The target is the AbrB/MazE/SpoVT family DNA-binding domain-containing protein from Metabacillus idriensis.

Target sequence: MLRFIKEVKLRKNGQILIPSEVRNEFNLKIGNIVKILSEDNSIILTKDKDLKLENESVISQRGSVSIPIEIRKIKKLSENMIFQMGVDKDRKRIYLVPKL

Starting binder sequence: QLKQEIVDRLENDAGSEEDIYDKYRDRPGGRKAIEEAFDEYARLIESGKSKDKASDLDLENMADFLEEQGFPDTAKKLRRAVEARKRRRQ

Predicted structure:
């Protein structure tokens, strides 16, 4: 079940700040690697090690991850775009859905 | 006291700048404490005394956030601190 957390903004260089409550819930530490998936109308962040995806980002010191430039180009993402961030605890996934 | 609590959170990575702003902005004297704390954090970074290991990009995005929330002078101080830190790495 997807649970809404908050709205987040796409920052410089494709950074998304992961709120501390979400990082704590998913046991995401500074320096951990996060896999980034592009799906129909969302971007997915996950720590799932079984995925063979090449799109990865390291959680920065302030808790940010960078969305890879390839994904930003395909989805036509620009700085200051707003996402609705939701979480699926059962699948251990964080969802970013563009706010219209 | 609020100021020092915020500085400690910034230095110990206890939350993002957005988490900190949301937690303190509505407290009595909260906006002033936020401004003073981020000013002190910028001074610590500028002088090389900060314990935090935030990247230049993290700090530049933090400065943008502060400017958006109505702290333009603090944002300038933080940007200056980032530039000073960059020079030390050369």

All structures and binding outcomes here are predicted by computation, and none is measured.

## Mutant 1: A14G, A54S

The binder loop mutations A14G and A54S together rank better than the start. A54 rests against target Q61 and R62, whereas S54 hydrogen bonds to R62. Position 14, previously without a lasting contact, now grazes target I30, Q61, R62 and G63. Binder D13 loses its salt bridge to target R62. The new hydroxyl or the flexible glycine may compensate, but neither is tested alone. This mutant becomes the running best.

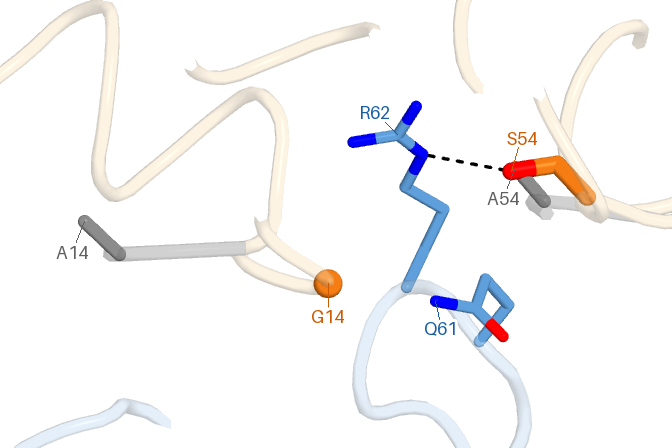
A54S and A14G near target Q61 and R62, with old side chains gray, new ones orange and target residues blue. Only one of the repeated predictions is pictured each time, with dashes for its possible hydrogen bonds; the text counts only contacts that most of the models share.

## Mutant 2: N61K

N61K, in helix 4, is predicted to bind worse than the running best. The asparagine hydrogen bonds with target R11, Q15 and the backbone of K12, while lysine only lies against R11 and Q15. Salt bridges from binder E17 to target R11 and from binder E18 to target K6 also disappear. A short, neutral amide probably fits this basic strand better than a long cation.

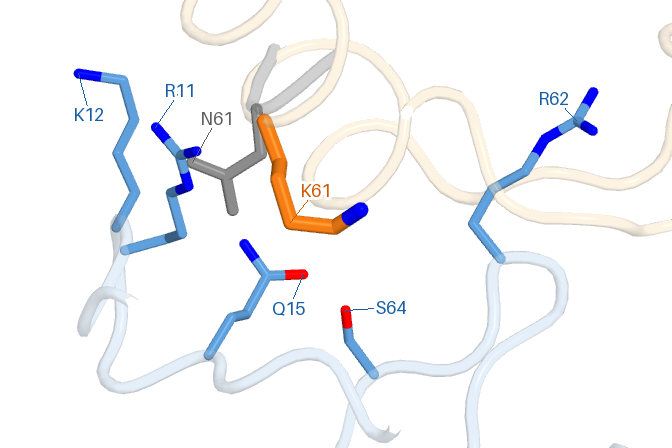
N61K among target R11, K12, Q15, R62 and S64.

## Mutant 3: E17D

With E17D in helix 2, the design ranks about the same. Both acids form a salt bridge with target R11, so the shorter reach appears sufficient. The running best keeps E17.

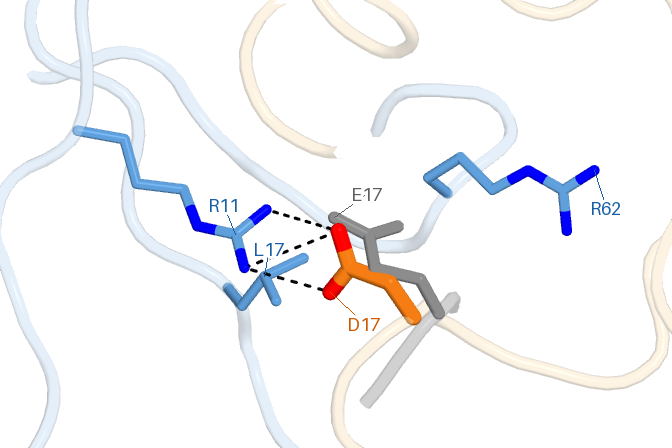
E17D with target R11, L17 and R62.

## Mutant 4: S16A, D19S

Combining S16A and D19S is computed to be strongly unfavorable. In helix 2, D19 hydrogen bonds to target S20 and pairs with the charge of target R23, but serine holds neither. In the preceding loop, S16 leans on target L17, while alanine only brushes target R62. Losing the carboxylate is the likelier cause, though the two effects are not separated.

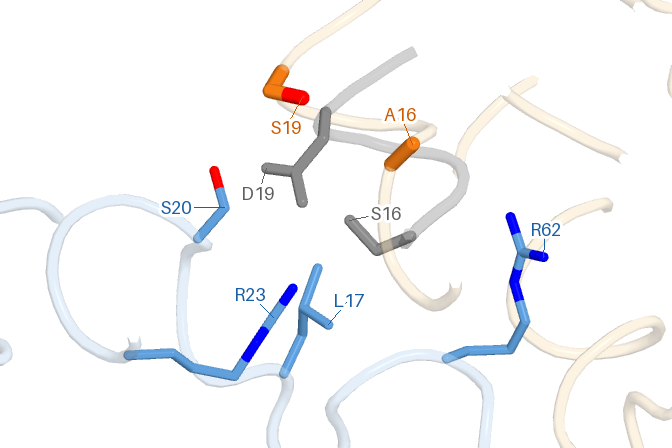
D19S and S16A beside target L17, S20, R23 and R62.

## Mutant 5: D22M, F65L

The mutant carrying D22M in helix 2 and F65L in helix 4 ranks worse. Methionine gives up the aspartate's faint contact with target K6, and leucine sits more firmly against target R11 than phenylalanine does. That arginine switches its salt bridge from binder E17 to E68. Removing an acid near a basic surface may cost more than the added packing returns.

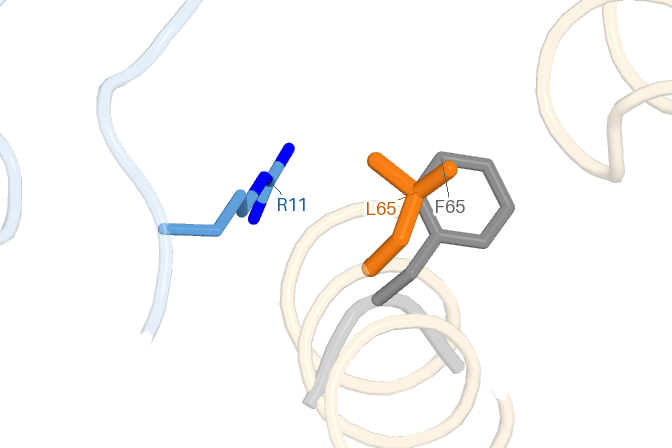
F65L next to target R11.

## Mutant 6: Q69N

Q69N leaves predicted binding essentially unchanged. Neither amide at this helix 4 position keeps a contact with the target, and the mutation is not carried forward.

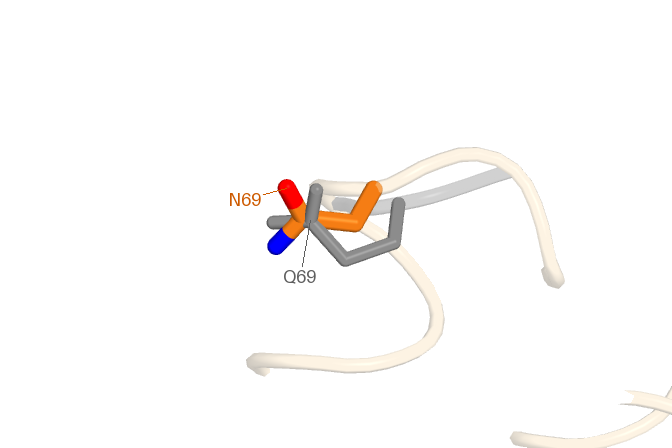
Q69N, with no target residue close enough to draw.

## Mutant 7: E17M, L57K, D64W, F65Q

Together, E17M, L57K, D64W and F65Q are predicted to bind far worse, and the binder can no longer be placed reliably. In the running best, E17 and D64 form salt bridges with target R11 and K12 respectively, L57 lies against target K12, N13 and Q15, and F65 skims target R11. Removing acids and adding a lysine plausibly spoils the charge match, although no single mutation can be blamed.

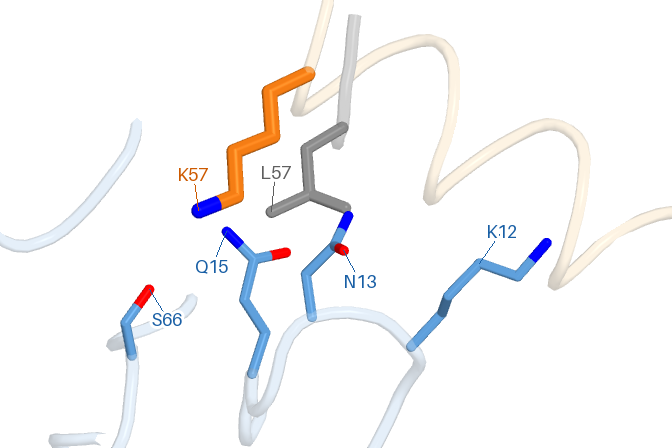
L57K with target K12, N13, Q15 and S66.

## Mutant 8: S54Y, E68S

S54Y with E68S is computed to be unfavorable, and the binder adopts a different pose. The hydrogen bond from S54 to target R62 is gone, and tyrosine finds no stable partner. Position 68 in helix 4 trades its salt bridge with target K9 for a hydrogen bond to target R23. Either the bulky ring or the missing charge could drive the shift.

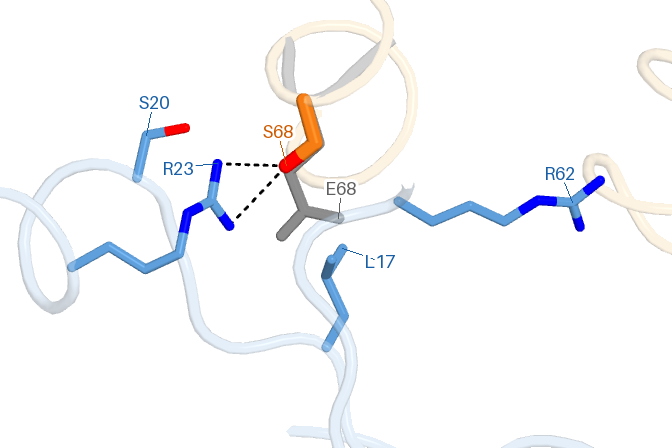
E68S near target L17, S20, R23 and R62, with the old binder laid onto the new pose.

## Mutant 9: Q4E

In helix 1, Q4E is computed to be neutral. Neither residue engages the target, so the added charge has no evident partner. The running best stays as it is.

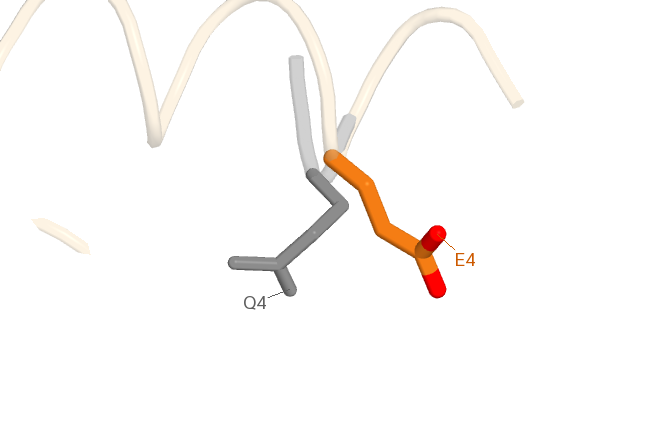
Q4E, with no target residue within drawing range.

## Mutant 10: E17K, D22S

The helix 2 pair E17K and D22S ranks far worse and yields no trustworthy pose. Lysine replaces the acid that pairs with target R11, and serine removes the acid lying near target K6. Repulsion from this positive surface is a reasonable inference, and fits the tolerance for aspartate at position 17.

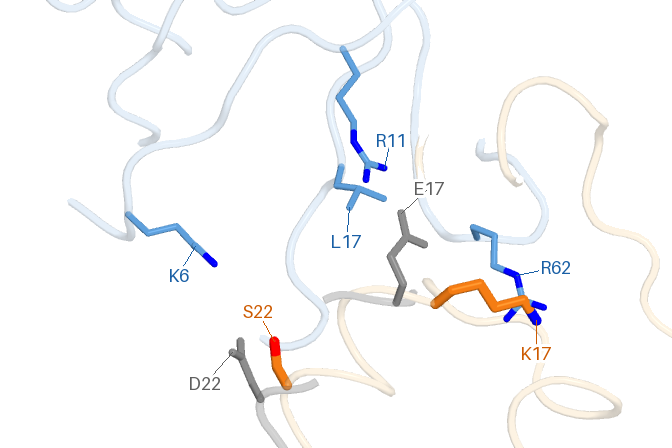
E17K and D22S laid onto the earlier design's pose, with target K6, R11, L17 and R62.

## Mutant 11: D19Q, K53R, L57M, N61F

Predicted binding is far worse with D19Q, K53R, L57M and N61F, and the placement is too uncertain to assign new contacts. Glutamine lacks the charge that D19 offers target R23, and a phenyl ring cannot reproduce the side-chain hydrogen bonding of N61. The other changes are chemically milder, affecting a light touch from K53 on target Q61 and the packing of L57 against target K12, N13 and Q15. Their separate costs are unknown.

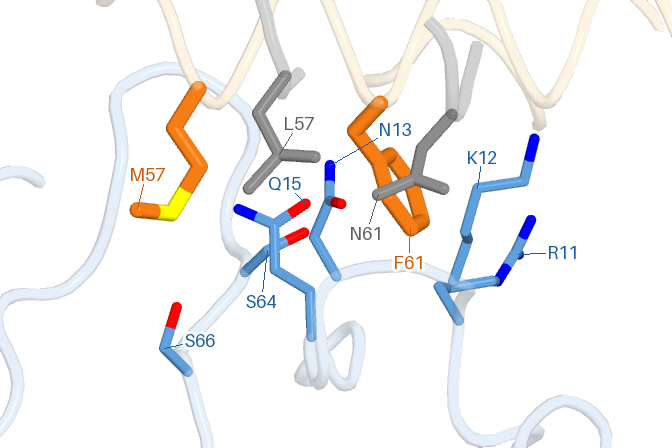
N61F and L57M among target R11, K12, N13, Q15, S64 and S66.

## Mutant 12: G15M, E17D, P72R, E83K

The combination of G15M, E17D, P72R and E83K is predicted to bind better. Loop position 15 keeps its backbone hydrogen bond to target R62, and position 17 keeps its salt bridge with target R11. Positions 72 and 83, in helix 5, have no lasting target contact before or after. The contacts do not explain the gain, and E17D alone is neutral in mutant 3. All four mutations enter the running best.

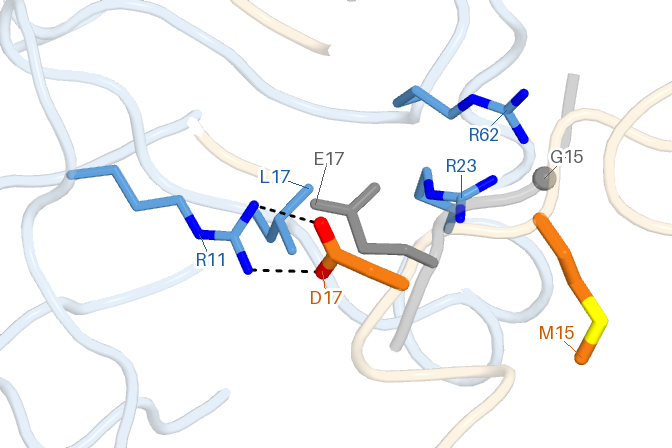
E17D and G15M with target R11, L17, R23 and R62.

## Mutant 13: D19S, E68A

D19S plus E68A ranks far worse than the new running best. Serine again loses the hydrogen bonding to target S20 and the salt bridge to target R23, while alanine drops the salt bridge to target K9. Binder D58 also loses a hydrogen bond to target S64. Both mutants containing D19S fare very poorly, which points to the aspartate without isolating it.

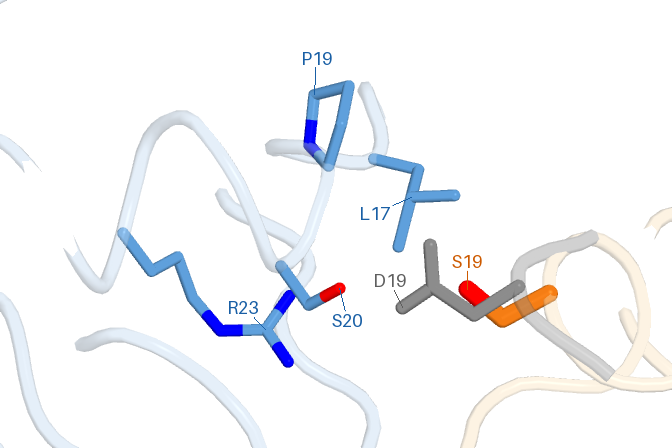
D19S beside target L17, P19, S20 and R23.

## Mutant 14: Y41R

Y41R, in helix 3, is computed to be favorable. The tyrosine hydrogen bonds to target R62, whereas the arginine makes no persistent target contact, so the benefit is probably indirect. Binder G14 gains a backbone hydrogen bond to target R23, and binder M15 settles against target S20. Target R11 now pairs with binder E68 in place of D17 and E18, and binder D19 loses a hydrogen bond to target S20 while still holding its backbone. Y41R joins the running best.

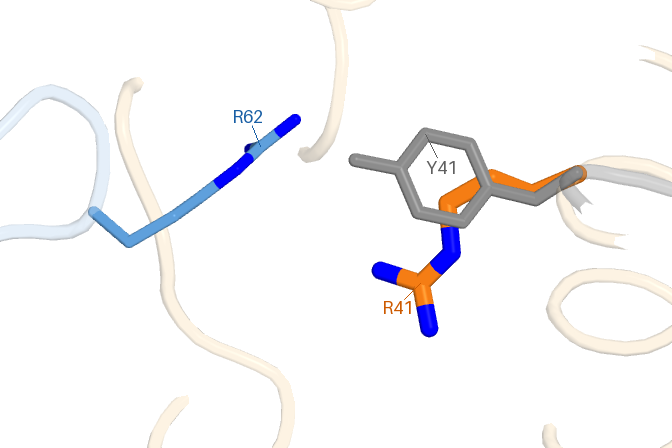
Y41R near target R62.

## Mutant 15: N61Q, E68D

The helix 4 mutations N61Q and E68D are predicted to bind far worse. D68 retains the salt bridges to target K9 and R11. Q61, however, loses the asparagine's hydrogen bond to the backbone of target K12 and bonds to target S64 instead. The contacts of binder G14 with target R23 and binder M15 with target S20 also vanish. This suggests that side-chain length matters at position 61, though E68D may contribute.

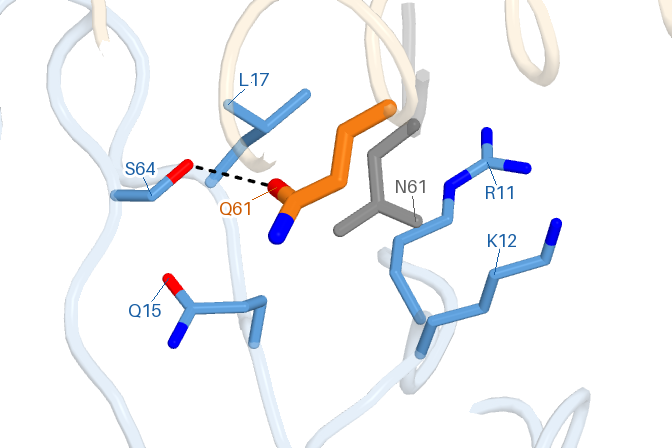
N61Q among target R11, K12, Q15, L17 and S64.

## Mutant 16: K32E

K32E makes no appreciable difference to the ranking. This helix 3 position has no stable target contact with either charge, and the running best keeps its lysine.

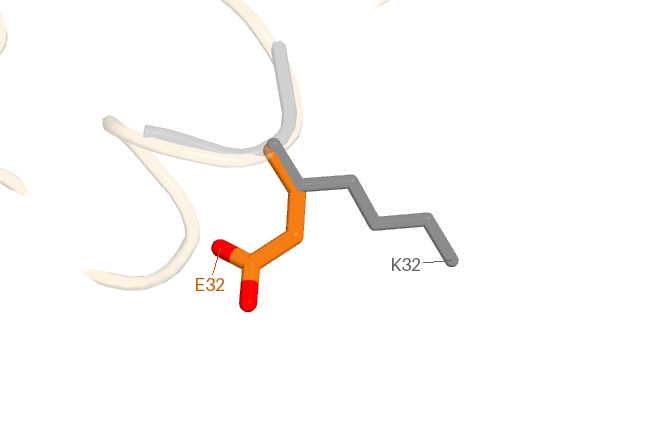
K32E, with no target residue near enough to show.

## Mutant 17: L10Q, M15D, D19I, N61D

Introducing L10Q, M15D, D19I and N61D is computed to be strongly unfavorable, leaving no dependable pose. In the running best, L10 in helix 1 and M15 bond to target R62 through their backbones, and M15 also rests on target S20. Isoleucine cannot replace the salt bridge from D19 to target R23. Aspartate lacks the amide donor that N61 probably offers the backbone of target K12. Any of these changes could contribute.

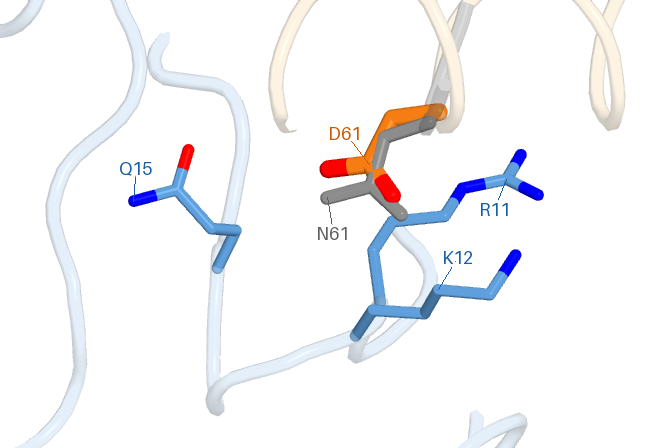
N61D laid onto the earlier design's pose, with target R11, K12 and Q15.

## What the predictions favor

The overall best is mutant 14, which ranks far better than the start and has a confidently predicted interface. It carries A14G, G15M, E17D, Y41R, A54S, P72R and E83K.

Final binder sequence: QLKQEIVDRLENDGMSDEDIYDKYRDRPGGRKAIEEAFDERARLIESGKSKDKSSDLDLENMADFLEEQGFRDTAKKLRRAVKARKRRRQ

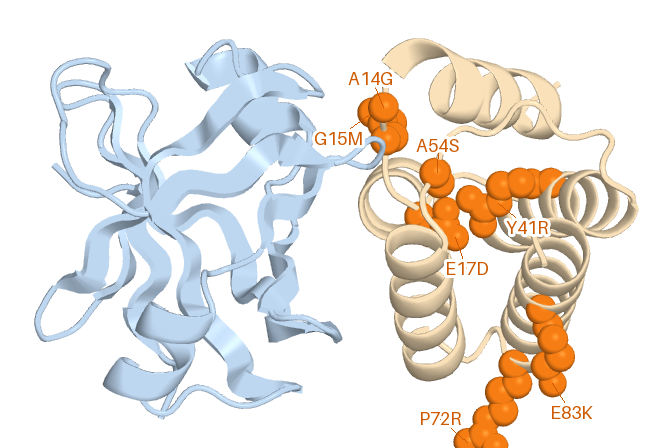
The final complex, with the target pale blue, the binder pale orange and side chains that differ from the start as orange spheres.

The predictions favor acidic side chains facing this target's lysines and arginines. Binder D19 meets target S20 and R23, binder E18 and D22 meet target K6, binder D64 meets target K12, and binder E68 meets target K9 and R11. Either acid serves at binder position 17. Beside target K12, the preferred arrangement is an asparagine at binder position 61 bonding to the backbone, with L57 supplying nonpolar packing.

Target R62 is surrounded by the binder's L10 and M15 backbones, acidic D52, the small hydroxyl side chain of S54, and packing from D58 and M62. Binder position 41 ranks better as arginine than as tyrosine, despite giving up a direct contact.

The predictions disfavor lysine at binder position 61. On the evidence of combined mutations, they also argue against other replacements of N61, removing the acid at 19 or 68, a positive charge at 17 or 57, and a bulky ring at 54.